Biochemist: An aspartate sits in a loop beside a run of helical leucines on our target, the ribonuclease VapC from an unclassified Sphingopyxis.

The target sequence: MTTVLDASAILALLLDETGSNIVLDQLADAHLSTVNMSEAIAKLAERGIGTGQVRRQIERLELHIHDFDADQAERAAALRPLTKPFGLSLGDRACLALAQRLGVPVLTSDRRMADAAPAADLQIDTIR

The starting antibody Fv: VH: QVQLQQSGAELVRPGTSVKVSCKASGYRFSVASMEWIKQRPGQGLEWIGVIRHLFDIINYNEKFRVKATLTADKSSSTAYMQLSSLTSDDSAVYFCARGVLDYWGQGTLVTVSA VL: DIVMTQAAPSVPVTPGESVSISCRSSKSLIYEDGDIEEFWFLQRPGQSPQVLIYRASNRYSGVPDRFSGSGSGTAFTLRISRVEAEDVGVYYCMQRVEQPLTFGSGTRLEIK

The two are predicted to dock like this:
């Protein structure tokens, strides 16, 4: 099944958190924005793991990694009014913008993102 | 479908070693962690340790730190547990399980007999 | 180590009735972000354990809705409604808050 992962979903794999096996079972056609990749690297760097090491582990997952270009930036900006009541960050909106472009569901552990699904007109599934 | 196939029963003598294998299929072995669990008759379940393939980290229950050695061969998608200096207390069924314990192997009976 | 206590070693039940199995932990199983890292497993005779409940109250995929988990902190309950013959086995609770992972001693469900 084709999906877009947000930062929390990929972090579940990297940190061996509850729900990681749901993400694992969908990795074959999983997509990730470079914005969410940056968030995941930063989070593990705060825990003392070198950024190069985190990047190498993400690359070993063999995800479809997408640059956050100007078109995606415009899509993410357009989502802000719709998602502001749910408190979604720029990183969250980058994830949703990628999912919109690909026409596929999002996987997340963030209930705020799942709650925004009707407003964003997207399918958003939680991993836990 | 996820499957964990363990090696067959072992009858071994005290003071020797044994190596139990757990071959995984149906998922990306190198990404998921592998847990090992001991079950003696009437003793319930004991966690031996975990090997986290993604980061090459192994954590042991202190009780098993000298007894057990966890390894893996990513090219064959096979995890191994070696038990050393066997005594009758090591007689048990040993399970492998995928991380978060959602899929378990069928178990390997190890019998240590003089 | 966190001790998981299942006070009842066995519970008899008549098919079609409901049963509850209790588990207590020596330490709160609420993780830093409010997640509860408590699990339930069933081991049928001659089989490997299988997961029933994760995070105290969530049924694993394919588990019938007659199984339900509840509880928080240090006290947890697995409830089985409309018990069937295939439910016979040993039920274990487990915690994943800290290593080593620890299991309860098990509660055997017996058909009477």
């Amino acid at each position: 099944m084709t999906t877009v992962l947000d930062a929390s979903a990929i972090l579940a794999l990297l940190l061996d958190e509850t729900g990681s096996n749901i993400v694992l079972d969908q990795l074959a056609d999983a997509h990730l924005s470079t914005v969410n990749m940056s968030e995941a690297i930063a989070k593990l760097a705060e825990r003392g793991i070198g950024t190069g090491q985190v990047r190498r582990q993400i690359e070993r997952l063999e995800l479809h990694i997408h640059d956050f270009d100007a078109d995606q930036a415009e899509r993410a900006a357009a989502l802000r009014p719709l998602t502001k009541p749910f408190g979604l960050s720029l990183g969250d909106r980058a994830c949703l913008a990628l999912a919109q472009r690909l026409g596929v569901p999002v996987l997340t552990s963030d209930r705020r993102m799942a709650d925004a699904a009707p407003a964003a007109d997207l399918q958003i599934d939680t991993i836990r | 479908q996820v499957q964990l196939q363990q090696s067959g029963a072992e009858l071994v003598r005290p003071g020797t070693s044994v190596k139990v294998s757990c071959k995984a299929s149906g998922y990306r072995f190198s990404v998921a962690s592998m847990e090992w669990i001991k079950q003696r008759p009437g003793q319930g379940l004991e966690w031996i340790g975990v090997i986290r393939h993604l980061f090459d980290i192994i954590n042991y229950n202190e009780k098993f730190r000298v007894k057990a050695t966890l390894t893996a061969d990513k090219s064959s998608s096979t995890a191994y547990m070696q038990l050393s200096s066997l005594t009758s207390d090591d007689s048990a069924v040993y399970f492998c399980a995928r991380g978060v314990l959602d899929y378990w192997g069928q178990g390997t009976l190890v019998t240590v007999s003089a | 180590d966190i001790v998981m206590t299942q006070a009842a070693p066995s519970v008899p039940v008549t098919p079609g009735e409901s049963v509850s199995i209790s588990c207590r932990s020596s330490k709160s199983l609420i993780y830093e972000d409010g997640d509860i890292e408590e699990f339930w497993f069933l081991q049928r005779p001659g089989q490997s354990p299988q997961v029933l409940i994760y995070r105290a109250s969530n049924r694993y995929s394919g588990v019938p809705d007659r199984f339900s988990g509840s509880g928080s902190g240090t006290a947890f309950t697995l409830r089985i409604s409309r018990v069937e013959a295939e439910d016979v086995g040993v039920y274990y609770c487990m915690q994943r808050v800290e290593q080593p992972l620890t299991f309860g001693s098990g509660t055997r469900l017996e058909i009477k």

Structural biologist: That is Asp16. Target residues take no prefix, while H: and L: mark the antibody's heavy and light chains, each numbered sequentially. Every structure and outcome here is computed, not measured.

Biochemist: What do H:Arg52Asn and H:Leu54His do in CDR-H2?

Structural biologist: They are expected to hurt. In the parent, our best design so far, H:Arg52 hydrogen-bonds to the Leu14 backbone and touches Leu15, while H:Leu54 rests against Leu14. The new design has no reliable placement, so its contacts cannot be read.

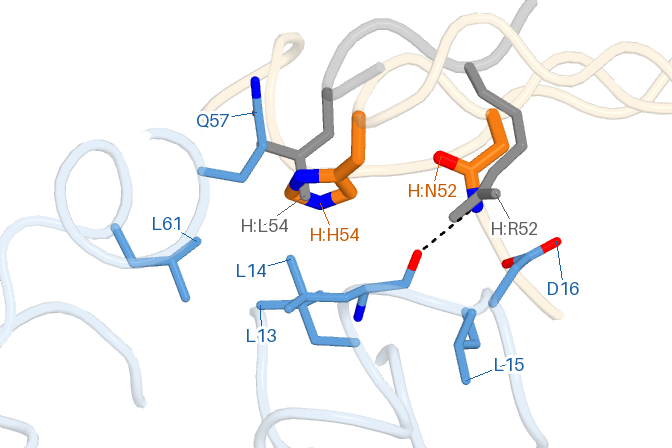
H:Arg52Asn and H:Leu54His near Leu14 and Leu15, with old side chains gray, new ones orange and target residues blue. These views use one predicted model apiece and draw its polar contacts as dashes; the text counts only contacts that most of the models share.

Biochemist: And H:Arg98Asn, in CDR-H3?

Structural biologist: It is predicted to diminish binding. The arginine lies along Leu24 and forms a salt bridge with Asp25. Short, neutral asparagine probably cannot do both, though this placement is also uncertain.

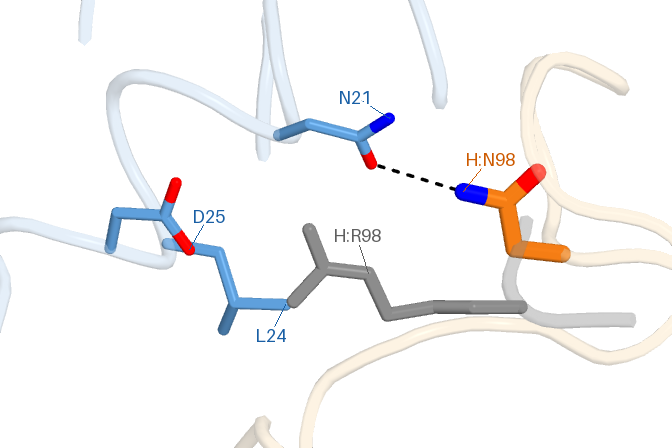
H:Arg98Asn with Asn21, Leu24 and Asp25.

Biochemist: How about L:Arg55Ser, in CDR-L2?

Structural biologist: A large boost to binding is predicted, making this the new parent. The arginine presses against Thr18 and Arg128, whereas serine only grazes them. Removing a positive charge beside Arg128 plausibly relieves repulsion. Arg128 also switches its salt bridge from L:Asp35 to L:Asp33.

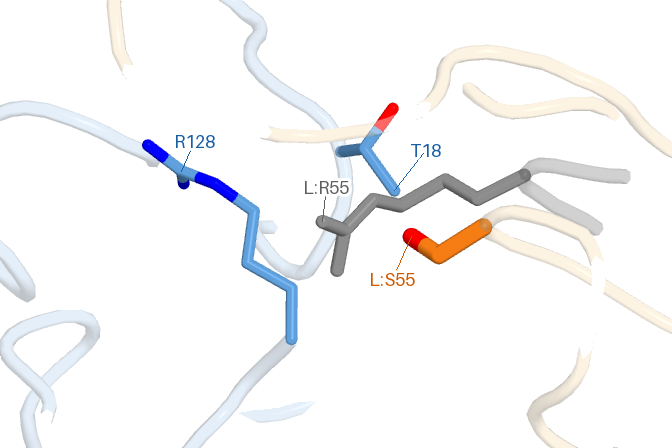
L:Arg55Ser with Thr18 and Arg128.

Biochemist: What about H:Asp102Glu in CDR-H3 with L:Tyr60Arg in CDR-L2?

Structural biologist: That pair is expected to hurt. Glutamate keeps aspartate's hydrogen bond to Asn21 and its uneasy proximity to Asp25, while arginine loses tyrosine's faint contact with Asn21. Such small differences leave the result unexplained.

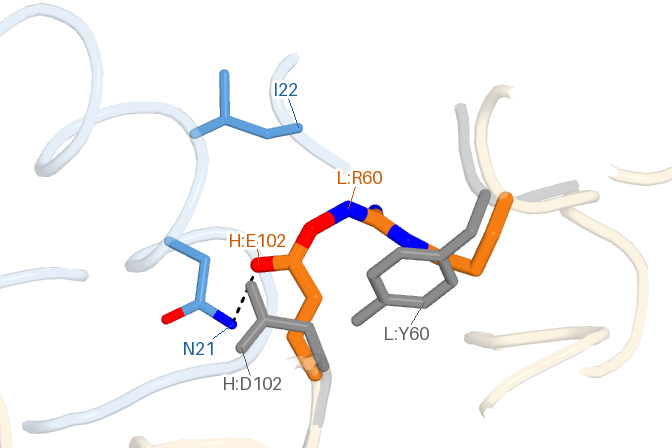
H:Asp102Glu and L:Tyr60Arg with Asn21 and Ile22.

Biochemist: Suppose we combine L:Asp35Tyr in CDR-L1 and L:Arg96Phe in CDR-L3?

Structural biologist: Predicted binding diminishes. Tyrosine keeps the Arg128 contact and adds Ser109 and Arg111. But phenylalanine merely leans on Glu17 and Thr18, where arginine has a salt bridge to Asp16 and hydrogen bonds to its backbone and to Thr18. Losing those may outweigh the added surface.

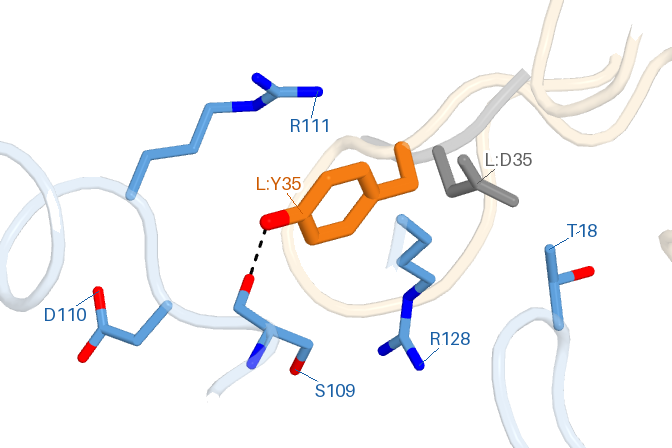
L:Asp35Tyr with Ser109, Arg111 and Arg128.

Biochemist: And H:Phe55Trp in CDR-H2, L:Asp33Lys in CDR-L1 and L:Val97Leu in CDR-L3?

Structural biologist: Together they are expected to help, and all three carry forward. Tryptophan keeps phenylalanine's contacts with Leu14, Gln53 and Gln57, trades Ile49 for Leu44, and hydrogen-bonds to the Leu14 backbone. L:Lys33 gives up the Arg128 salt bridge, which L:Asp35 regains. Neither residue at L:97 steadily meets the target. No single swap can take the credit.

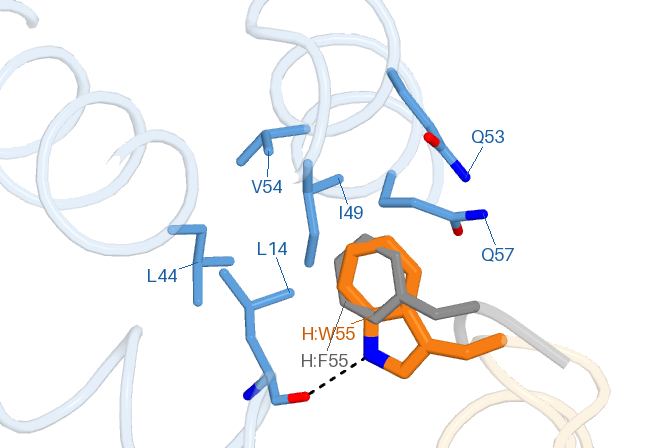
H:Phe55Trp with Leu14, Leu44, Gln53 and Gln57.

Biochemist: How does H:Asp102Asn fare with L:Phe39Tyr, in CDR-L1?

Structural biologist: The design is predicted to diminish binding. Asparagine removes the like charge near Asp25 but loses the hydrogen bond to Asn21. Tyrosine replaces phenylalanine's packing against Thr18 with a hydrogen bond. Either trade could be responsible.

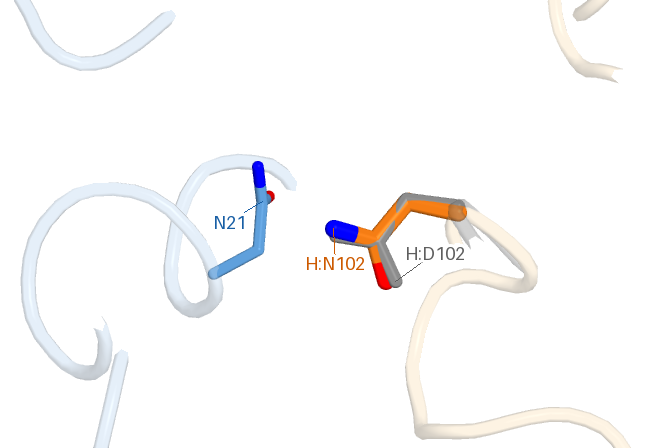
H:Asp102Asn with Asn21.

Biochemist: What if arginine returns, through L:Ser55Arg?

Structural biologist: The reversal is expected to hurt. Arginine fills the space by Thr18 and Arg128 and bonds to the Arg128 backbone, but it brings its charge near Arg111 and L:Tyr54 loses contact with Arg128. That again suggests this basic patch disfavors arginine at L:55.

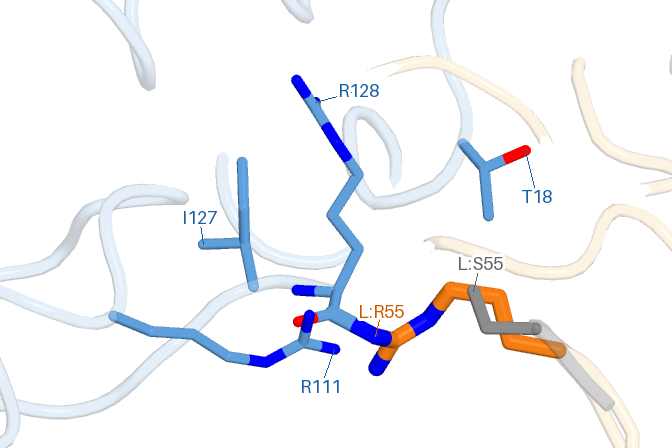
L:Ser55Arg with Thr18, Arg111 and Arg128.

Biochemist: Consider H:Arg52Ile, L:Phe39Glu and, in CDR-L2, L:Asn58Arg.

Structural biologist: These are predicted to diminish binding. L:Arg58 gains hydrogen bonds to Thr126 and firmer contact with Arg128. However, isoleucine drops the bond to the Leu14 backbone, glutamate hardly reaches Thr18, and L:Arg96 lets go of Asp16. The losses around that loop probably dominate.

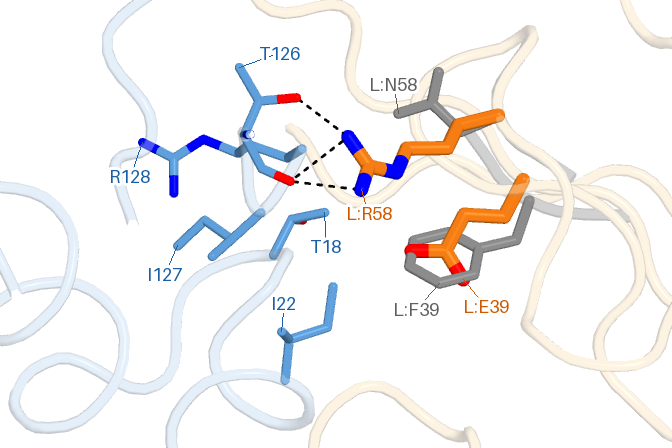
L:Asn58Arg and L:Phe39Glu with Thr18, Thr126 and Arg128.

Biochemist: And H:Ser33Lys alone, in CDR-H1?

Structural biologist: It is expected to hurt. Serine's hydrogen bond to Asp16 becomes a salt bridge, but H:Arg28 loses its packing against Leu61 and L:Phe39 leaves Thr18. The longer side chain may unsettle the surrounding fit.

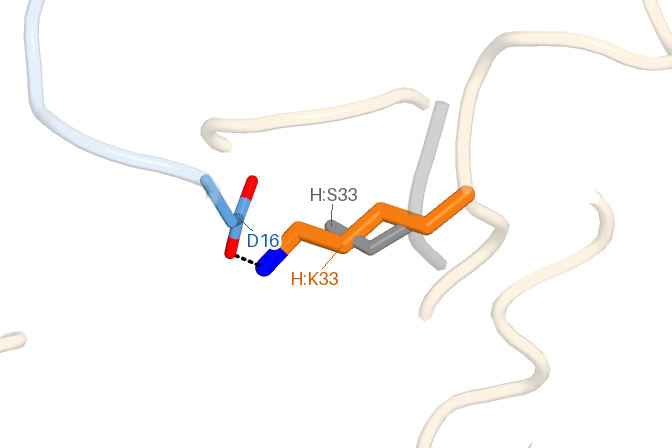
H:Ser33Lys with Asp16.

Biochemist: What happens with H:Trp55Ala?

Structural biologist: Predicted binding is about unchanged, and the parent stays. Alanine only brushes Gln57, giving up tryptophan's hydrogen bond and broad packing. Neighboring H:Leu54 picks up Leu13 and Arg60, perhaps compensating. The ring appears dispensable despite its many contacts.

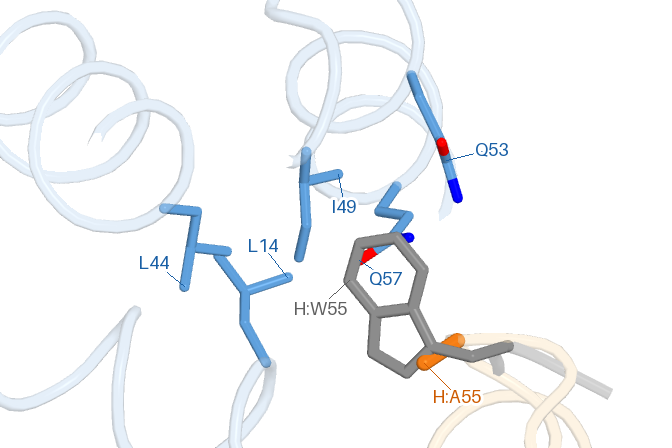
H:Trp55Ala with Leu14, Leu44, Gln53 and Gln57.

Biochemist: And H:Arg98Tyr?

Structural biologist: That is expected to hurt badly. Tyrosine still covers Leu24 but cannot make the Asp25 salt bridge, and H:Val31 loses Leu13 and Leu27. Since asparagine also fares poorly, the positive charge probably matters.

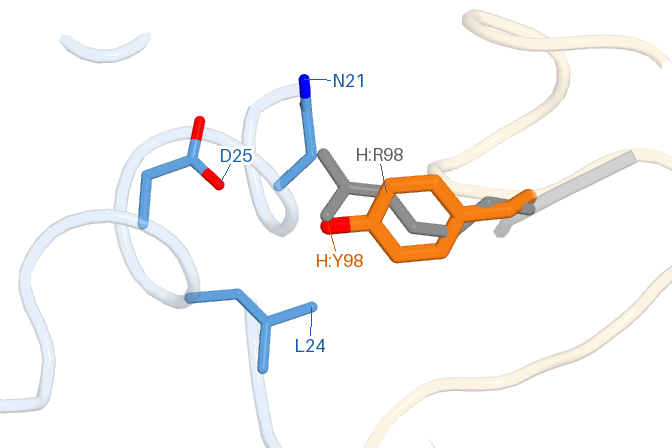
H:Arg98Tyr with Asn21, Leu24 and Asp25.

Biochemist: How about H:His53Leu, in CDR-H2, with L:Tyr60Glu?

Structural biologist: The pair is predicted to boost binding and joins the parent. Leucine skims Arg60, where histidine has no lasting contact, and glutamate drops tyrosine's light touch on Asn21. H:Val31 even loses Leu13, Leu24 and Leu27, so the contacts do not explain the gain.

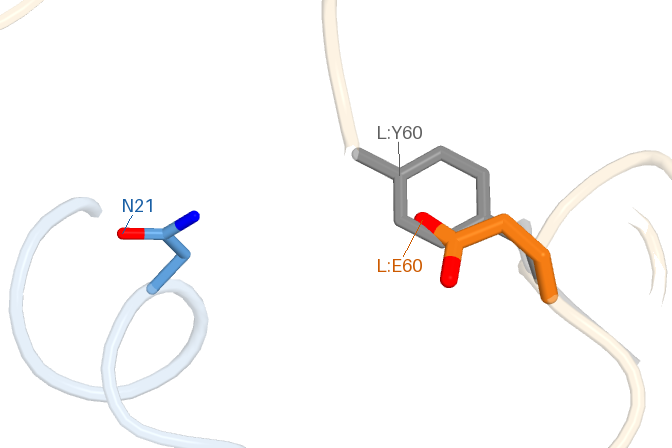
L:Tyr60Glu with Asn21.

Biochemist: What of H:Ala32Tyr, in CDR-H1, with L:Asp35Glu?

Structural biologist: Predicted binding diminishes sharply. Glutamate preserves the Arg128 salt bridge. Tyrosine keeps alanine's contact with Leu24 and adds Asn21, but H:Tyr27 loses Leu24 and H:Trp55 loses Ile49. Crowding by the new ring is plausible, though the swaps are not separated.

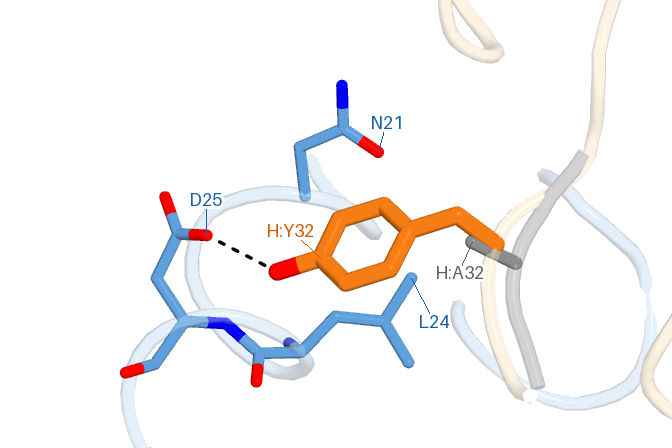
H:Ala32Tyr with Asn21, Leu24 and Asp25.

Biochemist: And H:Ser33Arg with L:Glu37Gln, in CDR-L1, and L:Arg96Ile?

Structural biologist: The combination is expected to hurt. H:Arg33 replaces serine's hydrogen bond with a salt bridge to Asp16, and bonds to its backbone and to Ser20. Glutamine keeps the Thr18 hydrogen bond. But isoleucine abandons Asp16, and H:Arg52 shifts toward it from the Leu14 backbone. Supplying the charge from the heavy chain seems a poor substitute.

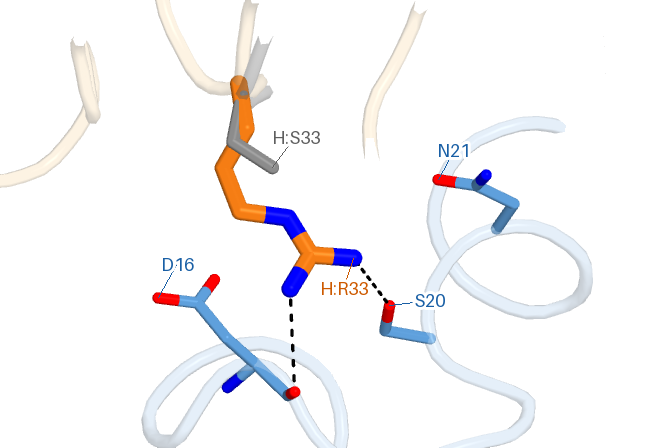
H:Ser33Arg with Asp16, Ser20 and Asn21.

Biochemist: Which design comes out best overall?

Structural biologist: The one carrying L:Arg55Ser, H:Phe55Trp, L:Asp33Lys, L:Val97Leu, H:His53Leu and L:Tyr60Glu. It is predicted to bind far better than the start, with a confidently modelled interface.

Its sequence: VH: QVQLQQSGAELVRPGTSVKVSCKASGYRFSVASMEWIKQRPGQGLEWIGVIRLLWDIINYNEKFRVKATLTADKSSSTAYMQLSSLTSDDSAVYFCARGVLDYWGQGTLVTVSA VL: DIVMTQAAPSVPVTPGESVSISCRSSKSLIYEKGDIEEFWFLQRPGQSPQVLIYSASNRESGVPDRFSGSGSGTAFTLRISRVEAEDVGVYYCMQRLEQPLTFGSGTRLEIK

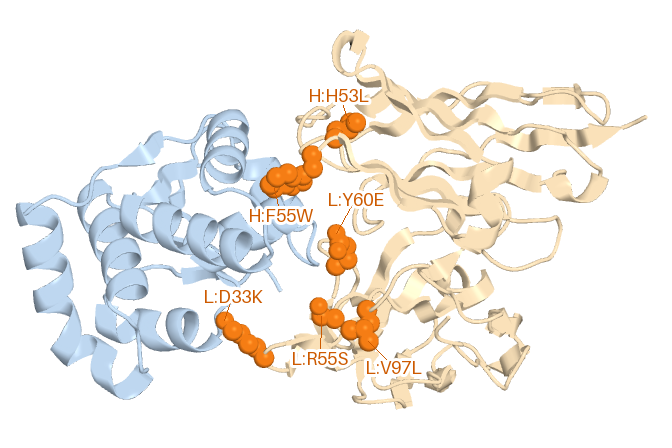
The whole final complex, with the target pale blue, the binder pale orange and side chains that differ from the start as orange spheres.

Biochemist: So what does this target want from a binder?

Structural biologist: The predictions most clearly favor arginine at H:98, spanning Leu24 and Asp25, serine at H:33 bonding to Asp16, and a small, neutral residue at L:55 beside Arg128. From combined swaps, they more tentatively favor arginine at L:96 for Asp16, arginine at H:52 for the Leu14 backbone, aspartate at H:102 for Asn21, and alanine at H:32 against Leu24.

In the best model, H:Tyr27, H:Val31 and H:Leu54 cover the target's leucines, L:Glu37 and L:Phe39 hold Thr18, and L:Asp35 pairs with Arg128. H:55 tolerates either tryptophan or alanine. The predictions argue against arginine at L:55, long basic side chains at H:33, and giving up the salt bridges to Asp16 and Asp25, even for extra contacts elsewhere.